Scientist: The target is single-stranded DNA-binding protein: MSIASKNWKVQHDKMPPGARLRVTGTVSVNHPGIEPVLVRAAVQTTSTSLALNLELQTKDGVFPQVVCDKDVRFEVAANDQMTYVDIFHDGRLLTRITDILITH

The starting design is an 83-residue minibinder: NIPSGAELKRIRELKAEMKKQLARAQKLLKKAIAKGDKRSQKVLREIIAILNADIDEDLPAAELAELARQAKGILDGQEAKLN

Predicted structure:
Amino acid sequence: MSIASKNWKVQHDKMPPGARLRVTGTVSVNHPGIEPVLVRAAVQTTSTSLALNLELQTKDGVFPQVVCDKDVRFEVAANDQMTYVDIFHDGRLLTRITDILITH
Amino acid sequence: NIPSGAELKRIRELKAEMKKQLARAQKLLKKAIAKGDKRSQKVLREIIAILNADIDEDLPAAELAELARQAKGILDGQEAKLN
């Protein structure tokens, strides 16, 4: 079973001083000491898509074993037309986001 | 719009090529693990994930061709490094 996630959104913000691609979502983690992080994947195959890896970082300490929802975000300069964003976790596609909101 | 018979044939050929590159990538990953090459392992795991995600997608032939071309180029480079 893949990691639970929801509310994935991609905004391609064309406002000056330069276009930005913003990715947000919500990830369910097993306890509060787990921090989900979006990072750019090392491999990118097309100029019109973005591949991100969802990584789980564990804080030191003792945490209550309570499932919690945590927000993630990623932002990068993006001047090219974008068709979709892929989120991968543990080498599998978690979600493909094709509804990209363009704002000015 | 419904793809033509020729385009459907092209899509099938491209997906067959992607499956071939997937199998190739999995073999190269075993080699990278055996050599302890962590950077090659990361690249190979990522291209494997991409190929798995796209083999069954309803993508146009042009997009599949770009993916297949890029995957082959990446794997050619990895094979050269590991050999």
């Amino acid at each position: 079973m893949s990691i639970a996630s929801k509310n994935w959104k991609v905004q391609h913000d064309k406002m000056p001083p330069g276009a930005r691609l913003r990715v947000t979502g919500t990830v369910s983690v097993n306890h509060p000491g787990i921090e989900p992080v979006l990072v750019r994947a090392a491999v990118q195959t097309t100029s019109t898509s973005l591949a991100l890896n969802l990584e789980l970082q564990t804080k030191d300490g003792v945490f209550p074993q309570v499932v919690c929802d945590k927000d993630v975000r990623f932002e990068v300069a993006a001047n090219d037309q974008m068709t979709y964003v892929d989120i991968f976790h543990d080498g599998r596609l978690l979600t493909r986001i094709t509804d990209i909101l363009i704002t000015h | 719009n419904i793809p033509s018979g020729a385009e459907l044939k092209r899509i099938r050929e491209l997906k067959a090529e992607m499956k071939k590159q997937l199998a190739r990538a999995q073999k190269l990953l075993k080699k990278a693990i055996a050599k302890g090459d962590k950077r090659s392992q990361k690249v190979l795991r990522e291209i494997i994930a991409i190929l798995n995600a796209d083999i069954d997608e309803d993508l146009p032939a042009a997009e599949l061709a770009e993916l297949a071309r890029q995957a082959k180029g990446i794997l050619d480079g990895q094979e050269a490094k590991l050999n």

How does it sit?

Colleague: Its second helix lies across target strands bearing Phe88 and Leu93 and the loop around target Val43. Its third helix meets target Thr45 and Thr46. These structures and all the binding effects are computed, not measured.

Scientist: In helix 1, binder Ala34 has no lasting target contact. Is the A34I variant predicted to be less sticky?

Colleague: No, about equally sticky, so the start remains the incumbent. Ile34 also stays off the target, although binder Ile47 now meets target Val43, and binder Glu57 pairs with target Arg96.

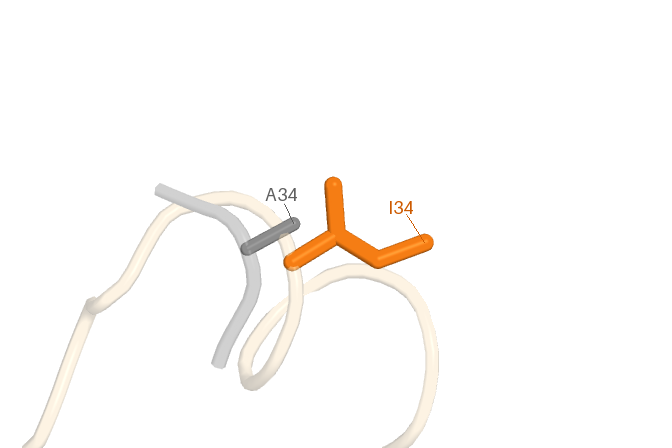
A34I, with the old side chain gray and the new orange; target residues, otherwise blue, are too distant to appear. Only one of the repeated predictions is pictured each time, with dashes for its possible hydrogen bonds; the text goes by what most predictions agree on, which may be fewer bonds.

Scientist: Binder Asp54 forms a salt bridge with target Arg96 near target Asp86, and Glu63 grazes target Tyr84. Does D54R/E63H raise, lower or preserve predicted binding?

Colleague: It lowers it sharply, leaving no reliable pose. Arg54 may repel target Arg96, but neither substitution is isolated.

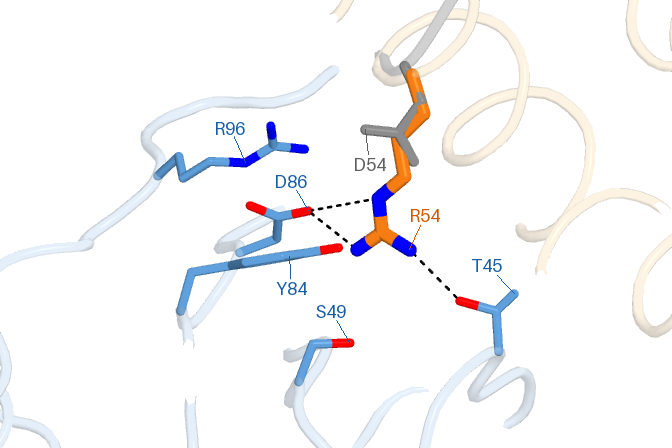
D54R with target Tyr84, Asp86 and Arg96.

Scientist: Binder Lys42 brushes target Ala42 and Asn53, while Glu66 rests against target Thr46. Does K42V/E66S make the modelled binding less effective?

Colleague: Yes, less effective, and the placement becomes uncertain. Either shorter side chain might lose its reach to the target loop.

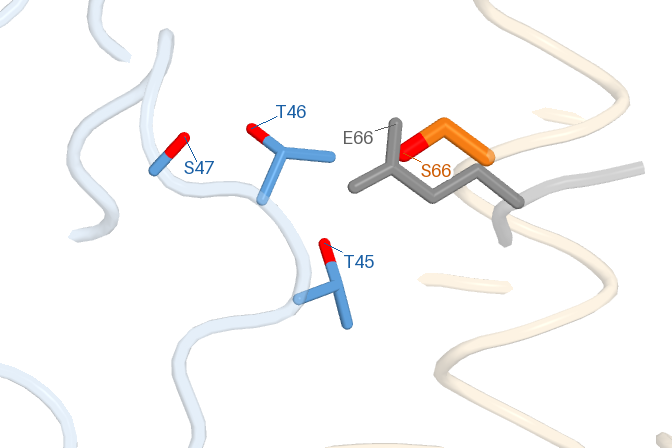
E66S with target Thr45, Thr46 and Ser47.

Scientist: Binder Glu46 lies against target Ala41, Ala42 and Val43, hydrogen-bonding to the latter two's backbone and to target Asn53. Asp54 pairs with target Arg96. Is E46W/D54Y expected to be less sticky?

Colleague: Yes, far less, with no dependable pose. The aromatic rings probably cannot replace the carboxylates' polar interactions.

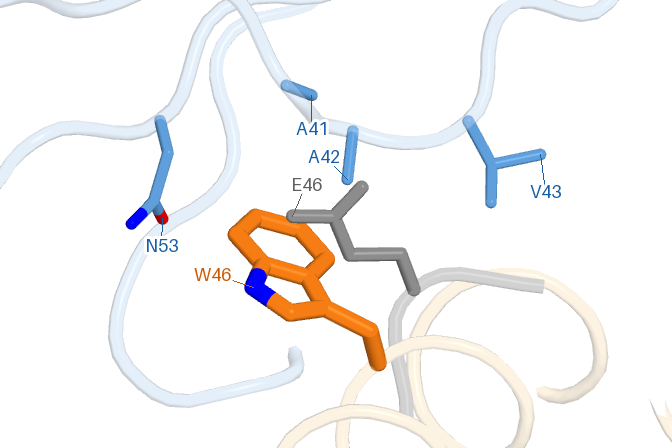
E46W with target Ala41, Ala42, Val43 and Asn53.

Scientist: In helix 3, binder Leu67 only skims target Thr45. Does L67G raise, lower or preserve predicted binding?

Colleague: It raises it greatly, and this becomes the incumbent. Gly67 lightly touches target Thr45 and Thr46. In the binder's loop, Glu57 now contacts target Leu93 and Arg96, and Leu59 meets target Tyr84. Removing bulk may let the binder settle better, despite glycine's usual cost to a helix.

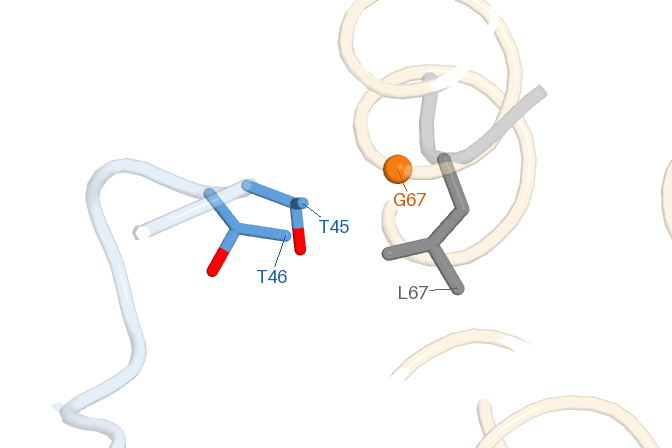
L67G with target Thr45 and Thr46.

Scientist: Binder Ala49 nestles against target Phe88 and Gly91, and Asp54 still pairs with target Arg96. Does A49E/D54E render the modelled binding less effective?

Colleague: Yes, much less, without a convincing pose. Glu49 may force charge into a tight spot, or Glu54 may misplace the salt bridge.

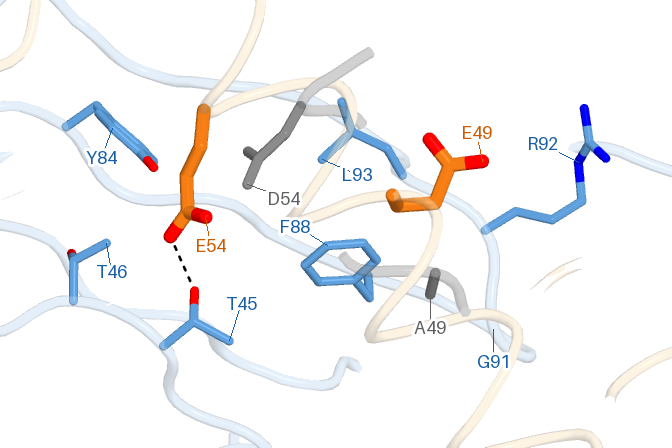
A49E/D54E with target Tyr84, Phe88, Gly91 and Leu93.

Scientist: Binder Lys42 just reaches target Ala42. Is K42R predicted to be less sticky?

Colleague: Yes, less sticky. Arg42 keeps the charge and the same light touch, so the contacts don't explain the loss.

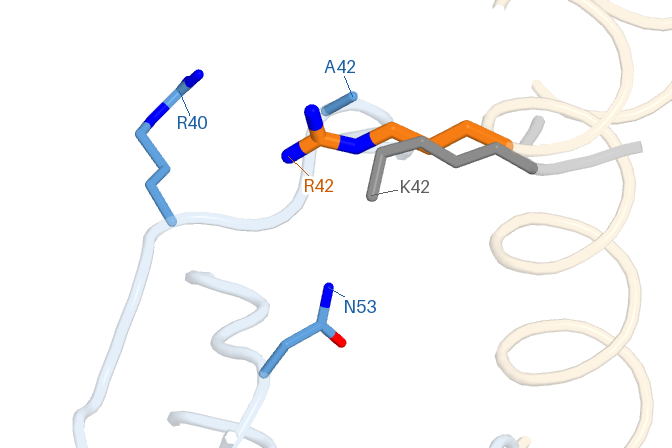
K42R with target Arg40, Ala42 and Asn53.

Scientist: In the incumbent, Glu66 contacts target Thr46 and hydrogen-bonds to target Ser47, including its backbone, while Asp54 bridges to target Arg96. What does D54L/E66S do to predicted binding?

Colleague: It lowers it steeply, and no pose is trustworthy. Leucine cannot form the salt bridge, and serine is probably too short for those hydrogen bonds.

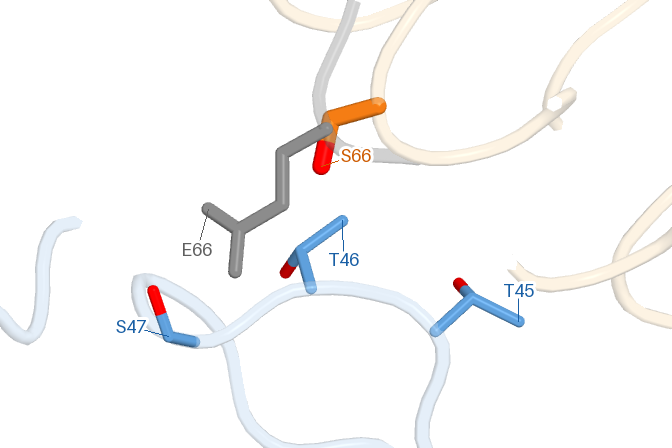
E66S beside target Thr45, Thr46 and Ser47.

Scientist: Does A49T, replacing the binder alanine against target Phe88 and Gly91, make the modelled binding less effective?

Colleague: Yes, far less, with the placement unresolved. Even threonine's modest branch seems too much here, and it also suits helices less well.

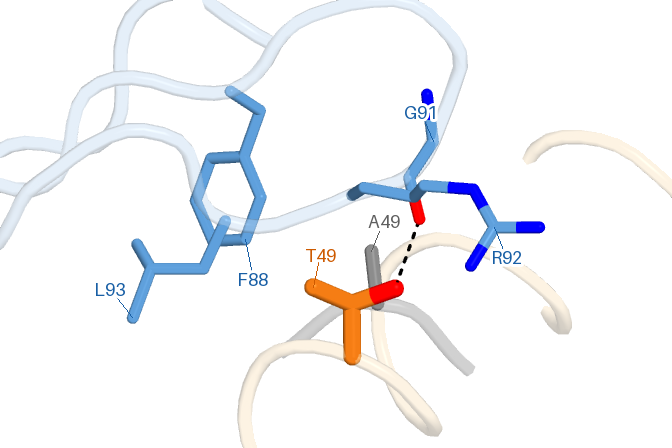
A49T with target Phe88, Gly91 and Leu93.

Scientist: A49F puts a ring at that same position by target Phe88. Is the binder expected to become less sticky?

Colleague: Yes, much less, and it has no reliable pose. Aromatic rings can stack, but the results with threonine and phenylalanine suggest there is room only for something small.

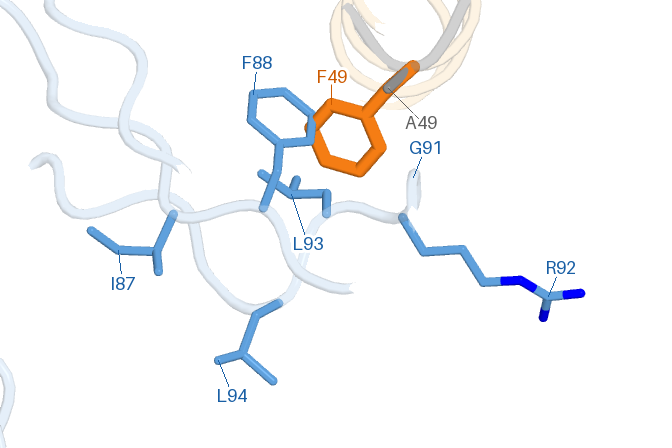
A49F laid onto the earlier design's pose, with target Phe88, Gly91 and Leu93.

Scientist: Binder Ile47 grazes target Val43 and Thr45, and Ala53 sits against target Phe88 and Leu93. Does I47F/A53S raise, lower or preserve predicted binding?

Colleague: It lowers it greatly, leaving the docking uncertain. Phe47 might crowd the target loop, or Ser53's hydroxyl might suit the nonpolar patch poorly.

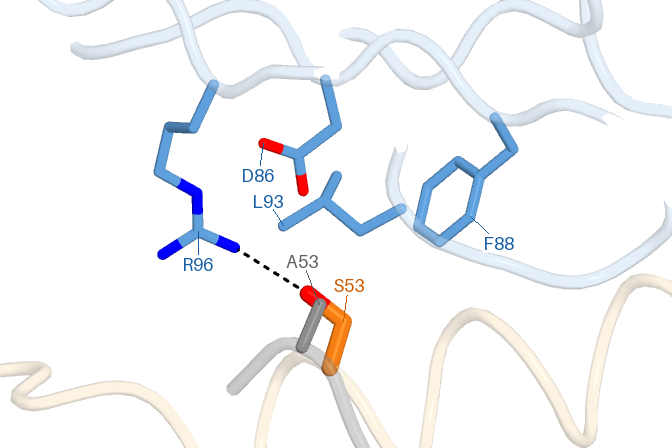
A53S with target Phe88 and Leu93.

Scientist: Binder Glu46 bonds to the backbone of target Ala42 and Val43, and Glu66 to target Ser47. Does E46R/E66Q render the modelled binding less effective?

Colleague: Yes, far less, with no credible pose. Arginine's side chain cannot accept hydrogen bonds as glutamate does, a plausible cause, though Gln66 may contribute.

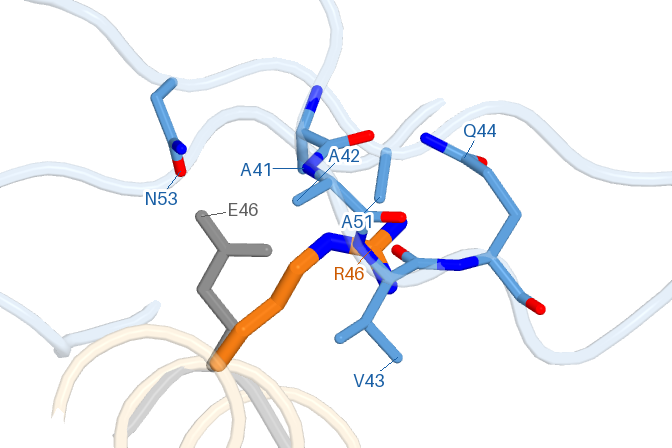
E46R laid onto the earlier design's pose, with target Ala42, Val43 and Asn53.

Scientist: E46A alone removes the carboxylate that bonds to target Ala42, Val43 and Asn53. Is it predicted to be less sticky?

Colleague: Yes, less sticky. Ala46 retains contact only with target Ala42. Binder Ile47 now leans on target Val43, apparently without making up for the lost hydrogen bonds.

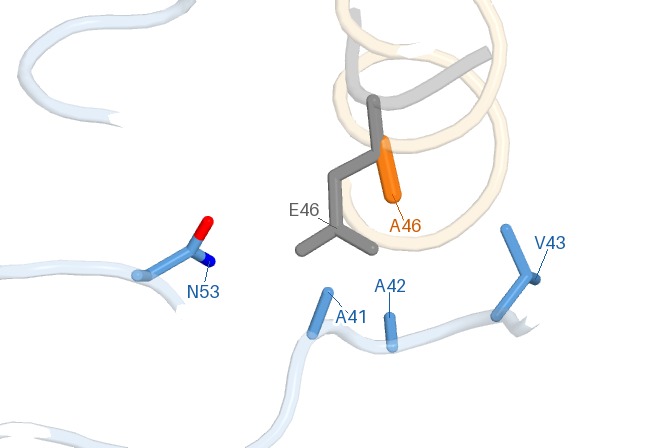
E46A with target Ala41, Ala42, Val43 and Asn53.

Scientist: Binder Ile47 skims target Val43 and Thr45, while Glu57 lies against target Leu93 and Arg96. Which way, if any, does I47L/E57S move predicted binding?

Colleague: It raises it, and both substitutions join L67G in the incumbent. Leu47 keeps the same light contacts, Ser57 only brushes target Arg96, and binder Asp54 is no longer close to target Asp86. Less charge repulsion may help, but neither substitution can take the credit alone.

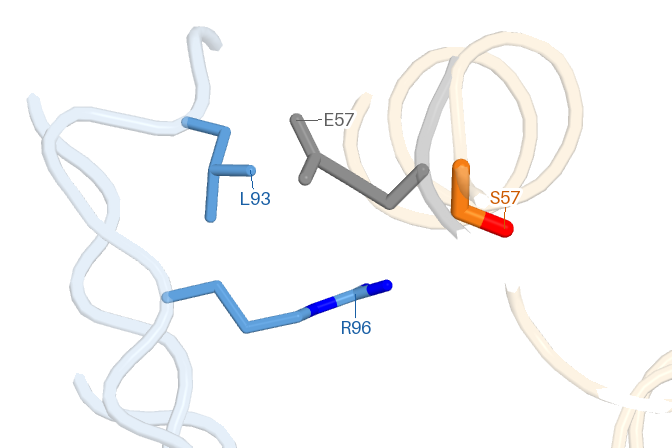
E57S with target Leu93 and Arg96.

Scientist: Binder Glu66 touches target Thr46 and bonds to target Ser47. Does E66D make the modelled binding less effective?

Colleague: Yes, less effective. Asp66 merely grazes target Thr45 and Thr46, and the hydrogen bonds disappear. The charge is unchanged, so reach seems to matter.

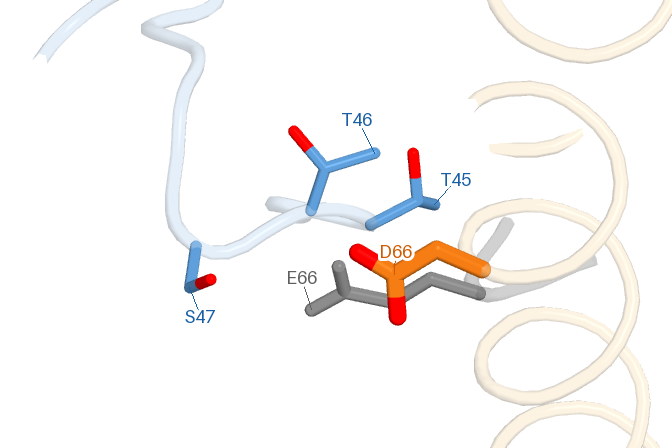
E66D with target Thr45, Thr46 and Ser47.

Scientist: Binder Lys42 lightly contacts target Ala42 and Asn53, as Gly67 does target Thr45 and Thr46. Is K42S/G67Y expected to be less sticky?

Colleague: Yes, far less, without a dependable placement. Tyrosine restores bulk where removing it helps, which is a likely cause, although Ser42 could also hurt.

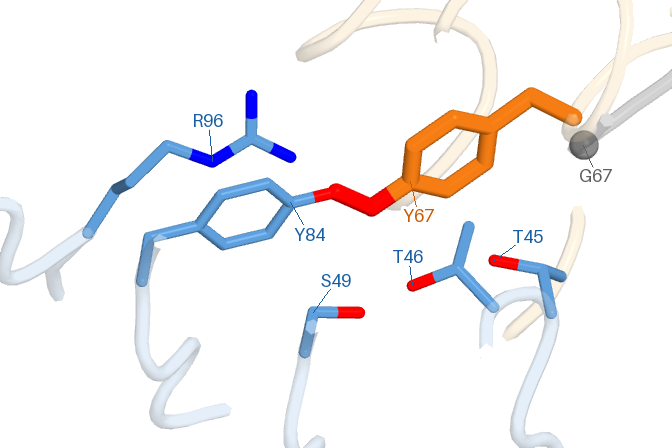
G67Y with target Thr45, Thr46 and Tyr84.

Scientist: E46W alone replaces the binder glutamate bonded to target Ala42, Val43 and Asn53. Does it raise, lower or preserve predicted binding?

Colleague: It lowers it severely, and no clear pose emerges. Alanine here still permits a pose, so tryptophan probably adds crowding to the loss of hydrogen bonds.

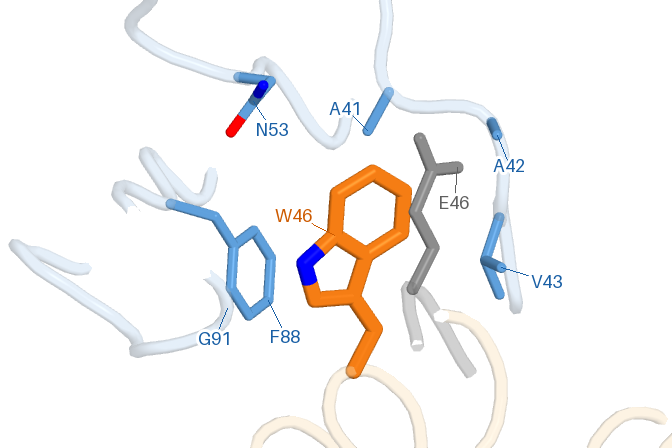
E46W with target Ala42, Val43, Asn53 and Phe88.

Scientist: Binder Ile50 presses against target Val43, Thr45 and Phe88, and Ala53 against target Phe88 and Leu93. Does I50V/A53T render the modelled binding less effective?

Colleague: Yes, much less. Val50 loses target Val43, Thr53 loses target Phe88, and the binder's own Val43 parts from the target's Val43. Together, these small changes appear to spoil a close hydrophobic fit.

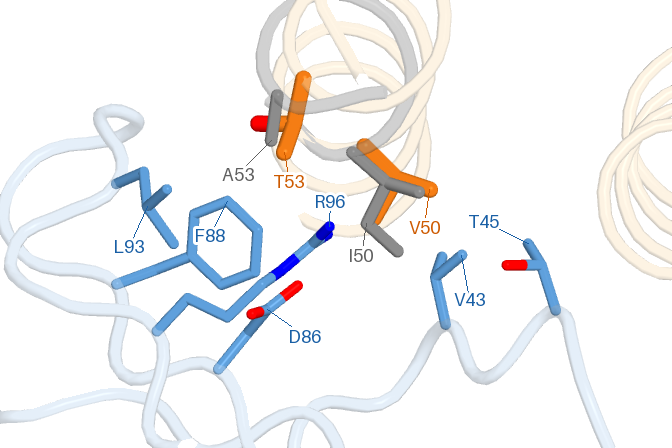
I50V/A53T with target Val43, Thr45, Phe88 and Leu93.

Scientist: In helix 3, binder Glu63 now hydrogen-bonds to target Thr83, and Gln70 rests on target Thr45. Is E63I/Q70N predicted to be less sticky?

Colleague: No, stickier, so it becomes the incumbent. Ile63 trades that bond for light contacts with target Thr46, Thr48 and Tyr84. Asn70 stays against target Thr45 and bonds to its backbone, while binder Glu66 settles against target Ser47. A better grip on this loop may explain the pair's gain, even though binder Asp54 is again near target Asp86.

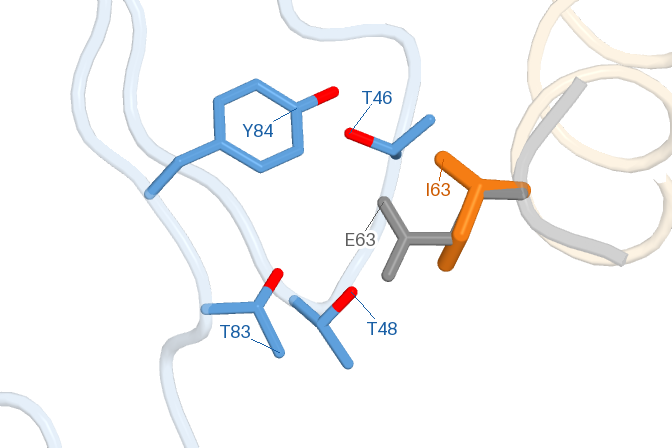
E63I with target Thr46, Thr48, Thr83 and Tyr84.

Scientist: Which design comes out best overall?

Colleague: The one carrying I47L/E57S/E63I/L67G/Q70N, with a confidently modelled interface and far better predicted binding than the start: NIPSGAELKRIRELKAEMKKQLARAQKLLKKAIAKGDKRSQKVLRELIAILNADIDSDLPAAILAEGARNAKGILDGQEAKLN

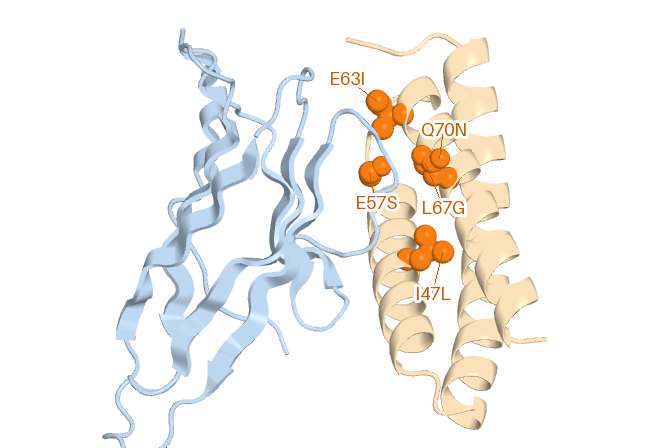
The final complex, with the target pale blue, the binder pale orange and the side chains that differ from the start as orange spheres.

Scientist: What does this target want from a binder?

Colleague: On helix 2, the predictions favor a close nonpolar fit: binder Val43 and Ile50 against target Val43, with Ile50 and the small Ala49 and Ala53 around target Phe88. They also favor hydrogen-bond partners that reach the target's loop backbone, with binder Glu46 meeting target Ala42 and Val43, and binder Glu66 meeting target Ser47. Glycine suits binder position 67, and the best design has Leu59 against target Tyr84 and Arg96. It also keeps Asp54 paired with target Arg96, though no variant isolates that bridge. Binder Leu47 with Ser57, and Ile63 with Asn70, are supported only as pairs.

The predictions argue against enlarging binder Ala49, restoring bulk at 67, shortening Glu66, replacing Glu46 or putting arginine at 42. Even a substitution that keeps the charge can weaken predicted binding, so length and shape deserve as much care as chemical class.